A binder for this site on NusB, the transcription antitermination protein of Aromatoleum aromaticum, faced a mixed surface: tyrosines and leucines lay among glutamines, serines and glutamates. Covering nonpolar groups is generally favorable, but polar neighbors that lose their water need new partners. All structures and binding outcomes described here were computed predictions, and none was measured experimentally.

The target sequence was: MSSKAARRRAREFALQGIYQWLLSANSMLLIEEHVSQVSGFDKADRELFISLLRGTLNNVDDLQAEFAPFIHRAVHELSPVERAILLLATHELKHNLDTPYRVIINEAIELAKSYGGTDGHRFVNGVLDKLATQLRVTEVSAGRS

The starting minibinder, 63 residues long, was: MTKEEEEKELKEFLKEFKKQFKKHGLSPKAFKMTVNIFDAMRDEISVKELKKEFKRSLDLLIR

Here is the predicted structure of the unmutated complex.
Amino acid sequence: MSSKAARRRAREFALQGIYQWLLSANSMLLIEEHVSQVSGFDKADRELFISLLRGTLNNVDDLQAEFAPFIHRAVHELSPVERAILLLATHELKHNLDTPYRVIINEAIELAKSYGGTDGHRFVNGVLDKLATQLRVTEVSAGRS
Amino acid sequence: MTKEEEEKELKEFLKEFKKQFKKHGLSPKAFKMTVNIFDAMRDEISVKELKKEFKRSLDLLIR
């Protein structure tokens, strides 16, 4: 089992890959190659990075449909940073059931604080809180938010 | 244009691009992510084309 730090690094690099996908015409394979060459990548959980990146990029339309009801504007009007974070976190909420939803949301908020604009983390938090009530009903109902 | 002239032109452009990033409230880490994307493309396309892609990225980032 990889460390918490290595898993956090994997999320940071997955964010970078999703961001690249949103801003360029680069293929998923090329994006994996580029991101794997970024300084510090050797400290990331590589298996988690690949799973997060591919799982997100293969399902963009479906993932966007999940969070779209909670953003009050068109998805393409989101900043690429916010959009990438929401895509990543929505993928984790849907598919990474062994990861507690509060961990997923907290990691997304930290990414928004690090990479986003001044108030982006409040926006991300608000969207994901609502989304978790939909995607993690049992877990949220248990009162472990 | 020589390789040296292109590198100087790109360096000057990136200094201004960084200022535009700060002006619009974009974080230093977002700037680094953006530069990393285009650094991989540096040897594949012209400086003129790179500048176009950087400007397009800024437009997307500020909505």
């Amino acid at each position: 089992m990889s460390s918490k730090a290595a898993r956090r690094r994997a999320r940071e690099f997955a964010l970078q890959g999703i961001y690249q996908w949103l801003l360029s015409a680069n293929s998923m394979l090329l994006i994996e190659e580029h991101v794997s060459q970024v300084s510090g990548f050797d400290k990331a959980d590589r298996e988690l990075f690949i799973s997060l990146l591919r799982g997100t990029l293969n399902n963009v339309d479906d993932l966007q449909a999940e969070f779209a009801p909670f953003i009050h504007r068109a998805v393409h009007e989101l900043s690429p940073v916010e959009r990438a974070i929401l895509l990543l976190a929505t993928h984790e909420l849907k598919h990474n059931l062994d990861t507690p939803y509060r961990v997923i949301i907290n990691e997304a908020i930290e990414l928004a604080k690090s990479y986003g604009g001044t108030d982006g983390h409040r926006f991300v938090n608000g969207v994901l809180d609502k989304l978790a009530t939909q995607l993690r009903v049992t877990e949220v109902s248990a009162g472990r938010s | 244009m020589t390789k040296e002239e292109e590198e100087k032109e790109l360096k000057e452009f990136l200094k201004e691009f960084k200022k535009q990033f700060k002006k619009h409230g974009l974080s230093p880490k977002a700037f680094k992510m953006t530069v990393n994307i285009f650094d991989a493309m540096r040897d594949e396309i012209s400086v003129k084309e790179l500048k176009k892609e950087f400007k397009r990225s800024l437009d997307l980032l500020i909505r």

The binder met the target mainly through helices 2 and 3. Each variant was built on the best binder so far, the working design, and compared with it.

With Arg56Leu/Leu61Phe applied to helix 3, predicted binding was reduced. Arg56 had hydrogen-bonded to the backbone of target Leu23, and Leu61 had rested against target Tyr19 and Pro80. The variant could not be placed reliably on the target, so its contacts offered no explanation, and the starting design was kept.

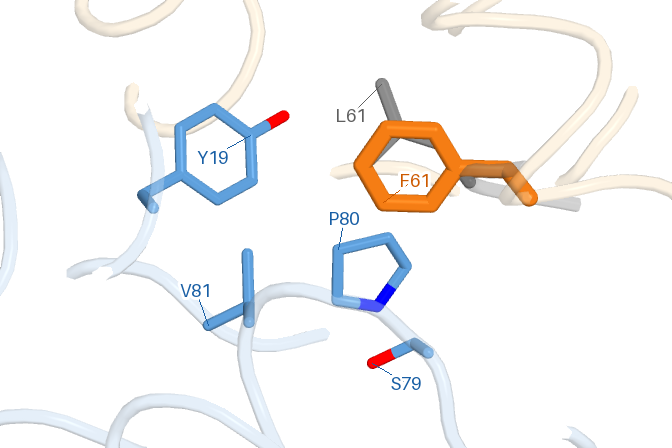
Leu61Phe is shown with the old side chain in gray, the new one in orange, and target Tyr19, Ser79, Pro80 and Val81 in blue. Dashes in these pictures mark polar contacts in a single prediction; the text follows the consensus of the predictions, so the two can differ.

Introducing Ile37Thr into helix 2 raised the predicted affinity. Isoleucine had touched target Tyr19, Gln20 and Leu23, whereas threonine kept only Gln20. Elsewhere, binder Met33 reached target Leu15 and binder Arg56 lost its hydrogen bond. A smaller, more polar residue may have suited the neighboring glutamine, and it was carried forward.

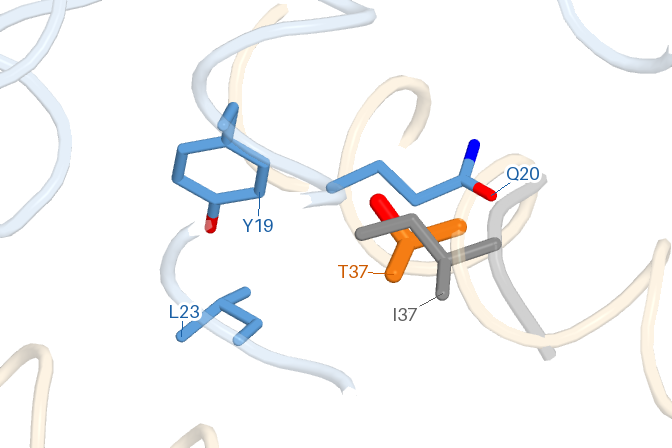
Ile37Thr is shown with target Tyr19, Gln20 and Leu23.

When Glu53Gln was introduced into helix 3, modelled binding was essentially unchanged. Both side chains only grazed target Leu23, suggesting that the charge mattered little. Glu53 stayed.

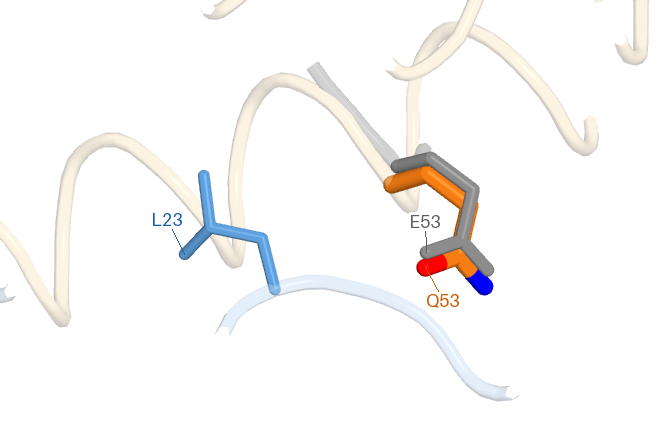
Glu53Gln is shown beside target Leu23.

With Met33Tyr/Met41Arg/Glu53Asn/Leu60Arg applied, binding was predicted to fall sharply. On helix 2, Tyr33 kept methionine's contacts and added hydrogen bonds to target Tyr115 and the Glu12 backbone, while Arg41 reached target Leu30. On helix 3, Asn53 had no lasting contact, and Arg60 bonded to the backbone of target Leu22 and Leu23. The new bonds may not have repaid the cost of burying polar groups, but no single mutation could be blamed. All were discarded.

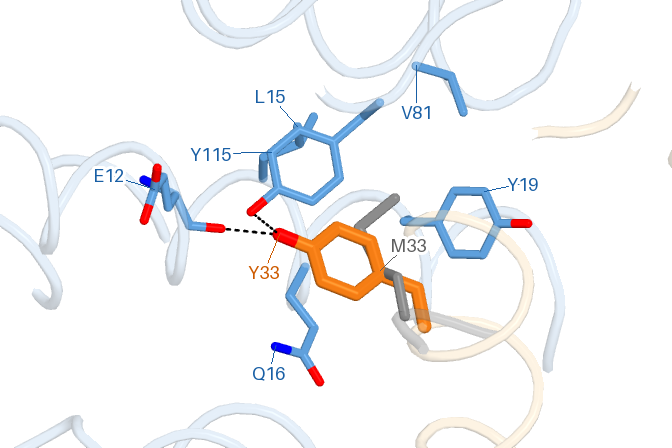
Met33Tyr is shown among target Glu12, Leu15, Gln16, Tyr19 and Tyr115.

Introducing Leu60Pro lowered the computed affinity. Position 60 traded target Leu23 for Ser79, the binder shifted, and its Leu61 lost target Pro80. Proline lacks the amide hydrogen that a helix relies on and may have distorted the end of helix 3. Leucine remained.

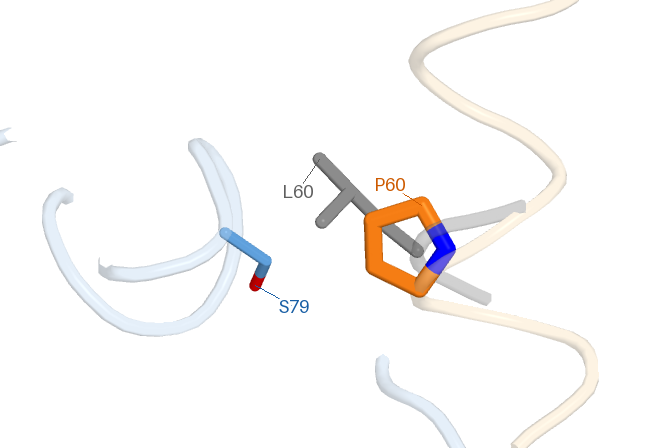
Leu60Pro is shown near target Ser79, with the old binder laid onto the new pose.

When Leu61Gln was tried in the working design, predicted binding stayed about the same. Glutamine lay against target Val81 in place of Tyr19 and Pro80, so this end of helix 3 apparently tolerated a polar residue. The mutation was not kept.

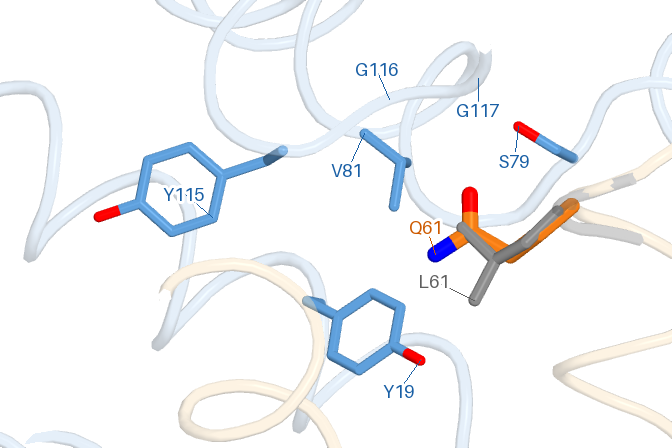
Leu61Gln is shown with target Tyr19, Ser79, Val81 and Tyr115, the old binder overlaid on the new pose.

With Ser27Gly/Met33Ile/Phe38Gln/Ser57Ala applied, expected binding was greatly reduced. Loop residue Ser27 had hydrogen-bonded to the backbone of target Ser114 and Tyr115, and glycine held neither. On helix 2, Ile33 lost target Leu15 and Gln38 gave up a faint contact with target Leu23, while Ala57 on helix 3 only brushed the surface. Any of the losses could have contributed, and the variant was set aside.

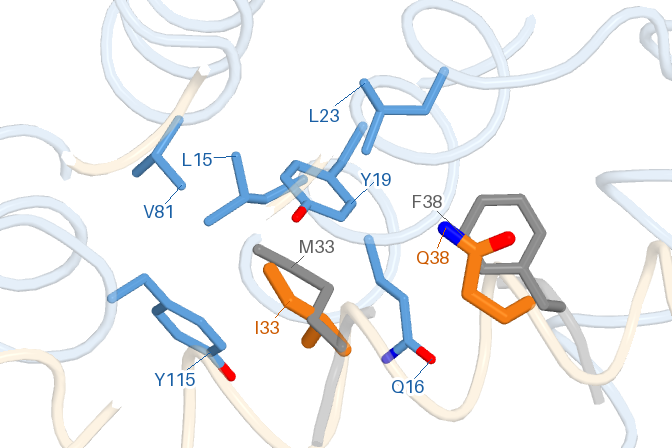
Met33Ile and Phe38Gln are shown with target Leu15, Gln16, Tyr19, Leu23 and Tyr115.

Introducing Ser57Ala alone raised the predicted affinity, so it had probably not caused the preceding loss. Both residues merely skimmed target Leu23, leaving the gain unexplained by their contacts. Alanine's stronger preference for helices may have steadied helix 3, and it joined the working design.

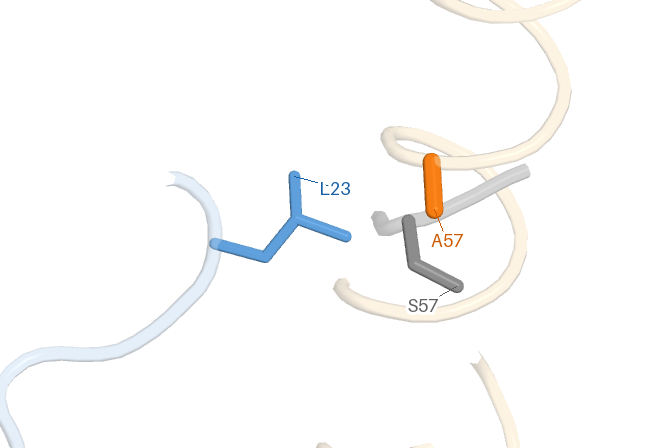
Ser57Ala is shown beside target Leu23.

When Arg56Met was introduced next door, computed binding was essentially unchanged. Arginine by then made only glancing contact with target Leu23, and methionine made none that persisted, so little seemed to be at stake. Arg56 was retained.

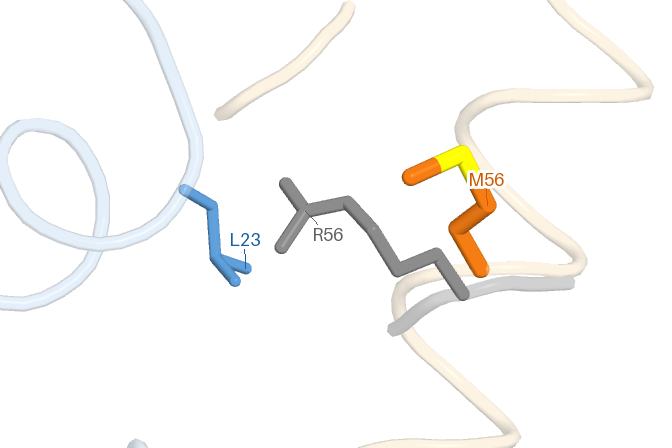
Arg56Met is shown near target Leu23.

With Met33Thr applied, predicted binding dropped steeply. Methionine had spanned target Leu15, Gln16, Tyr19 and Tyr115, but threonine reached only Gln16 and Tyr19. New contacts from binder Thr37, Ala57 and Leu61 did not compensate. This isolated mutation suggested that the site favored a long, flexible, nonpolar chain, consistent with the earlier variants bearing branched isoleucine or bulky tyrosine. Met33 stayed.

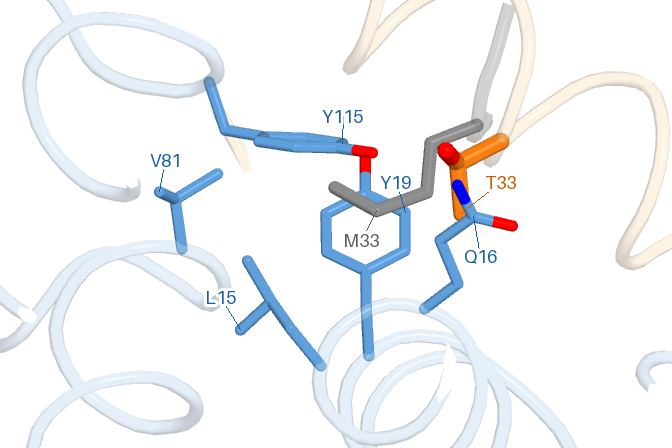
Met33Thr is shown among target Leu15, Gln16, Tyr19 and Tyr115.

Introducing Leu60Met left the modelled affinity about level. Leucine now sat against target Pro80, and methionine touched both that residue and target Leu23. Unlike proline, either nonpolar residue could presumably support the helix. The working design did not change.

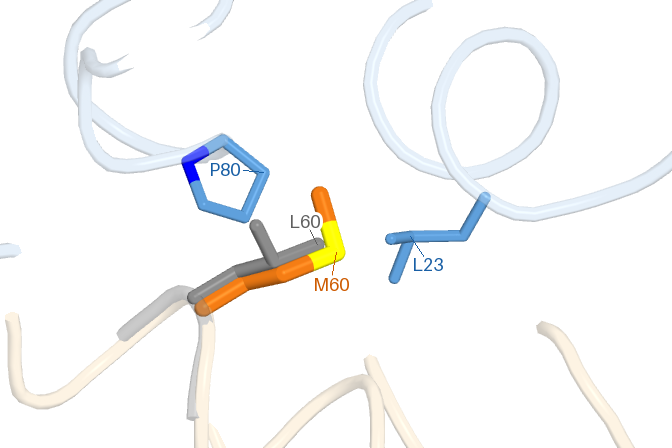
Leu60Met is shown with target Leu23 and Pro80.

When Ser27Asp/Lys29Leu/Met41Phe/Arg56Leu was introduced, predicted binding was greatly weakened. Asp27 lost the hydrogen bond to the backbone of target Ser114, and Leu29 on helix 2 lost lysine's salt bridge to target Glu12. Phe41 added contact with target Asn26, Leu56 had no stable partner, and binder Phe38 left target Leu23. The lost polar pairings were a plausible cause, though neither was tested alone. The variant was dropped.

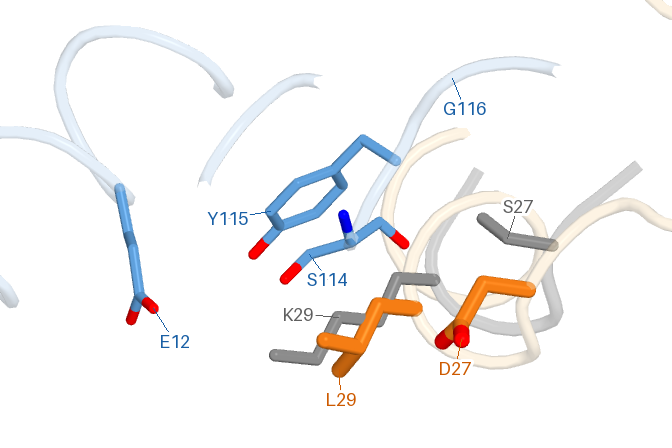
Lys29Leu and Ser27Asp are shown with target Glu12, Ser114 and Tyr115.

With Phe38Leu applied to helix 2, expected binding was reduced. The ring had leaned on target Leu23, which the shorter leucine apparently could not hold. A new hydrogen bond from the backbone of binder Ala40 to target Asn26 did not make up the difference, and Phe38 remained.

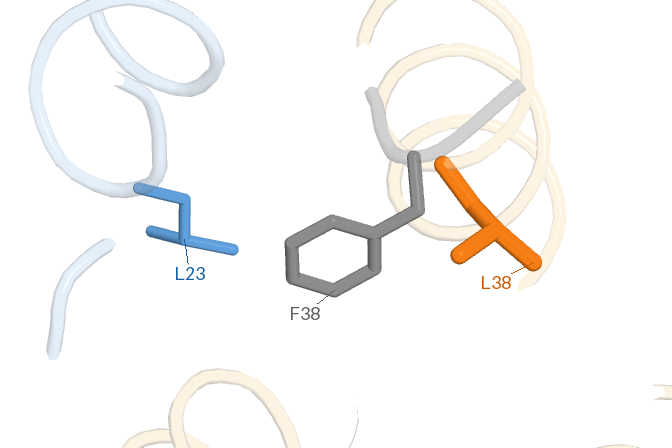
Phe38Leu is shown beside target Leu23.

Introducing Lys29Arg/Met41Phe/Leu61Ile/Arg63Lys lowered the predicted affinity. Arg29 preserved the salt bridge, Phe41 added target Asn26, terminal Lys63 bonded to the backbone of target His76, and hydrogen bonds formed to target Gln16. However, Ile61 lost target Val81, while binder Phe38 and Leu60 lost target Leu23 and Pro80, respectively. Lost nonpolar packing may have outweighed the polar gains, and none of the mutations was kept.

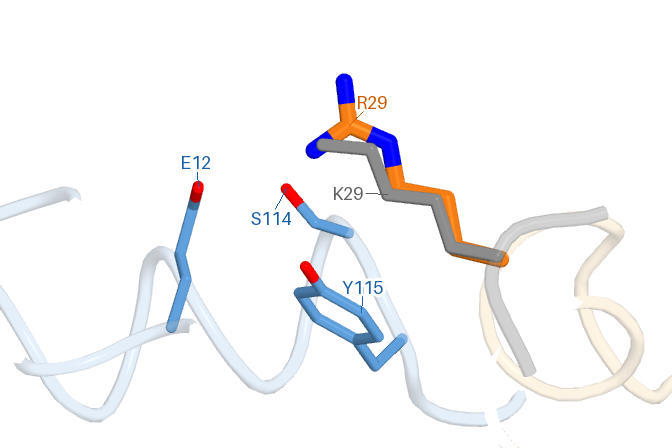
Lys29Arg is shown with target Glu12, Ser114 and Tyr115.

When Ala30Leu/Glu44Thr was introduced into helix 2, modelled binding improved. Alanine had scarcely reached target Tyr19 and Tyr115, whereas leucine settled against Tyr19 and Val81, probably filling spare nonpolar space. Position 44 had no lasting contact before or after. The contacts thus pointed to Leu30, although it was not tested separately, and both mutations were carried forward.

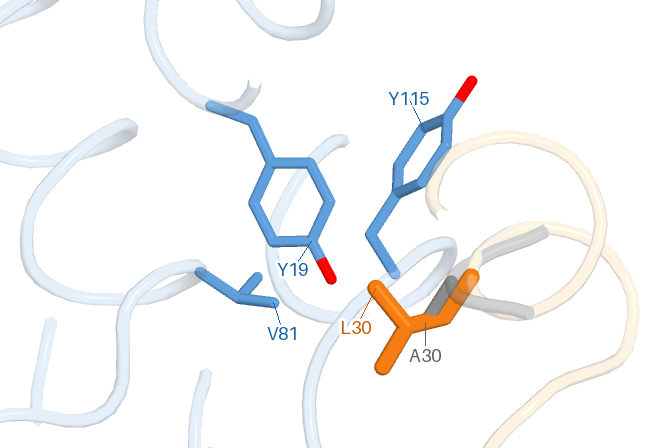
Ala30Leu is shown with target Tyr19, Val81 and Tyr115.

With Ser27Thr/Thr34Ser/Ile45His/Arg63Gln applied, predicted binding was enhanced. Thr27 kept the backbone hydrogen bond to target Ser114 and added packing there, while Ser34 on helix 2 kept the bond to target Tyr19 with less packing. In a loop where isoleucine had found no steady partner, His45 bonded to the backbone of target Ser24. Gln63 bonded to the target backbone at Glu77 instead of His76 and Leu78. Binder Met41 gained contact with target Leu23 and Ser24, and binder Thr44 bonded to target Asn26, though binder Arg56 lost a bond to the target backbone. A wider interface around the end of helix 2 may have explained the gain, but the credit belonged to the whole set, which was kept.

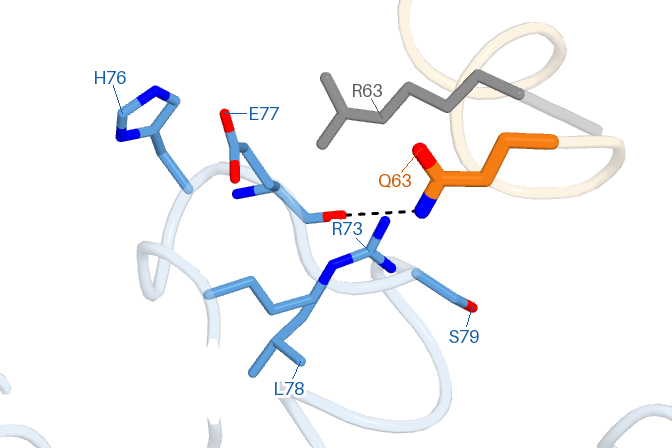
Arg63Gln is shown with target Arg73, His76, Glu77, Leu78 and Ser79.

This last variant was the best overall and was predicted to bind far better than the start. It carried Ser27Thr/Ala30Leu/Thr34Ser/Ile37Thr/Glu44Thr/Ile45His/Ser57Ala/Arg63Gln, and its interface was modelled with confidence.

Its sequence was: MTKEEEEKELKEFLKEFKKQFKKHGLTPKLFKMSVNTFDAMRDTHSVKELKKEFKRALDLLIQ

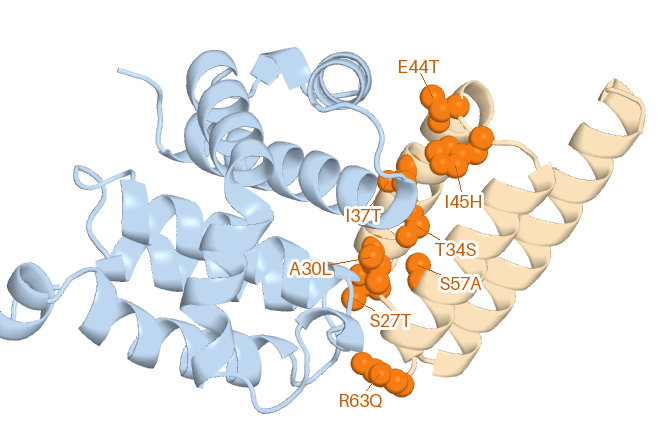
The final complex is shown with the target in pale blue, the binder in pale orange, and the mutated side chains as orange spheres.

The predictions favored a nonpolar center: flexible methionine at binder position 33 against target Leu15, Tyr19 and Tyr115, with leucine at 30 beside target Val81. They preferred small residues at binder positions 37 and 57, threonine and alanine respectively, and phenylalanine over leucine at 38, although that ring was not among the final contacts. Binder Leu60 and Leu61 covered target Pro80 and tolerated some substitution. Around this center, the favored binder paired Lys29 with target Glu12, offered hydroxyls at 27 and 34 to the target's Ser114 backbone and Tyr19, and placed hydrogen-bonding residues at 44, 45 and 63. The predictions disfavored replacing Met33, putting proline in helix 3, and combinations that stripped the polar contacts at 27 and 29 or gained hydrogen bonds at the expense of nonpolar packing.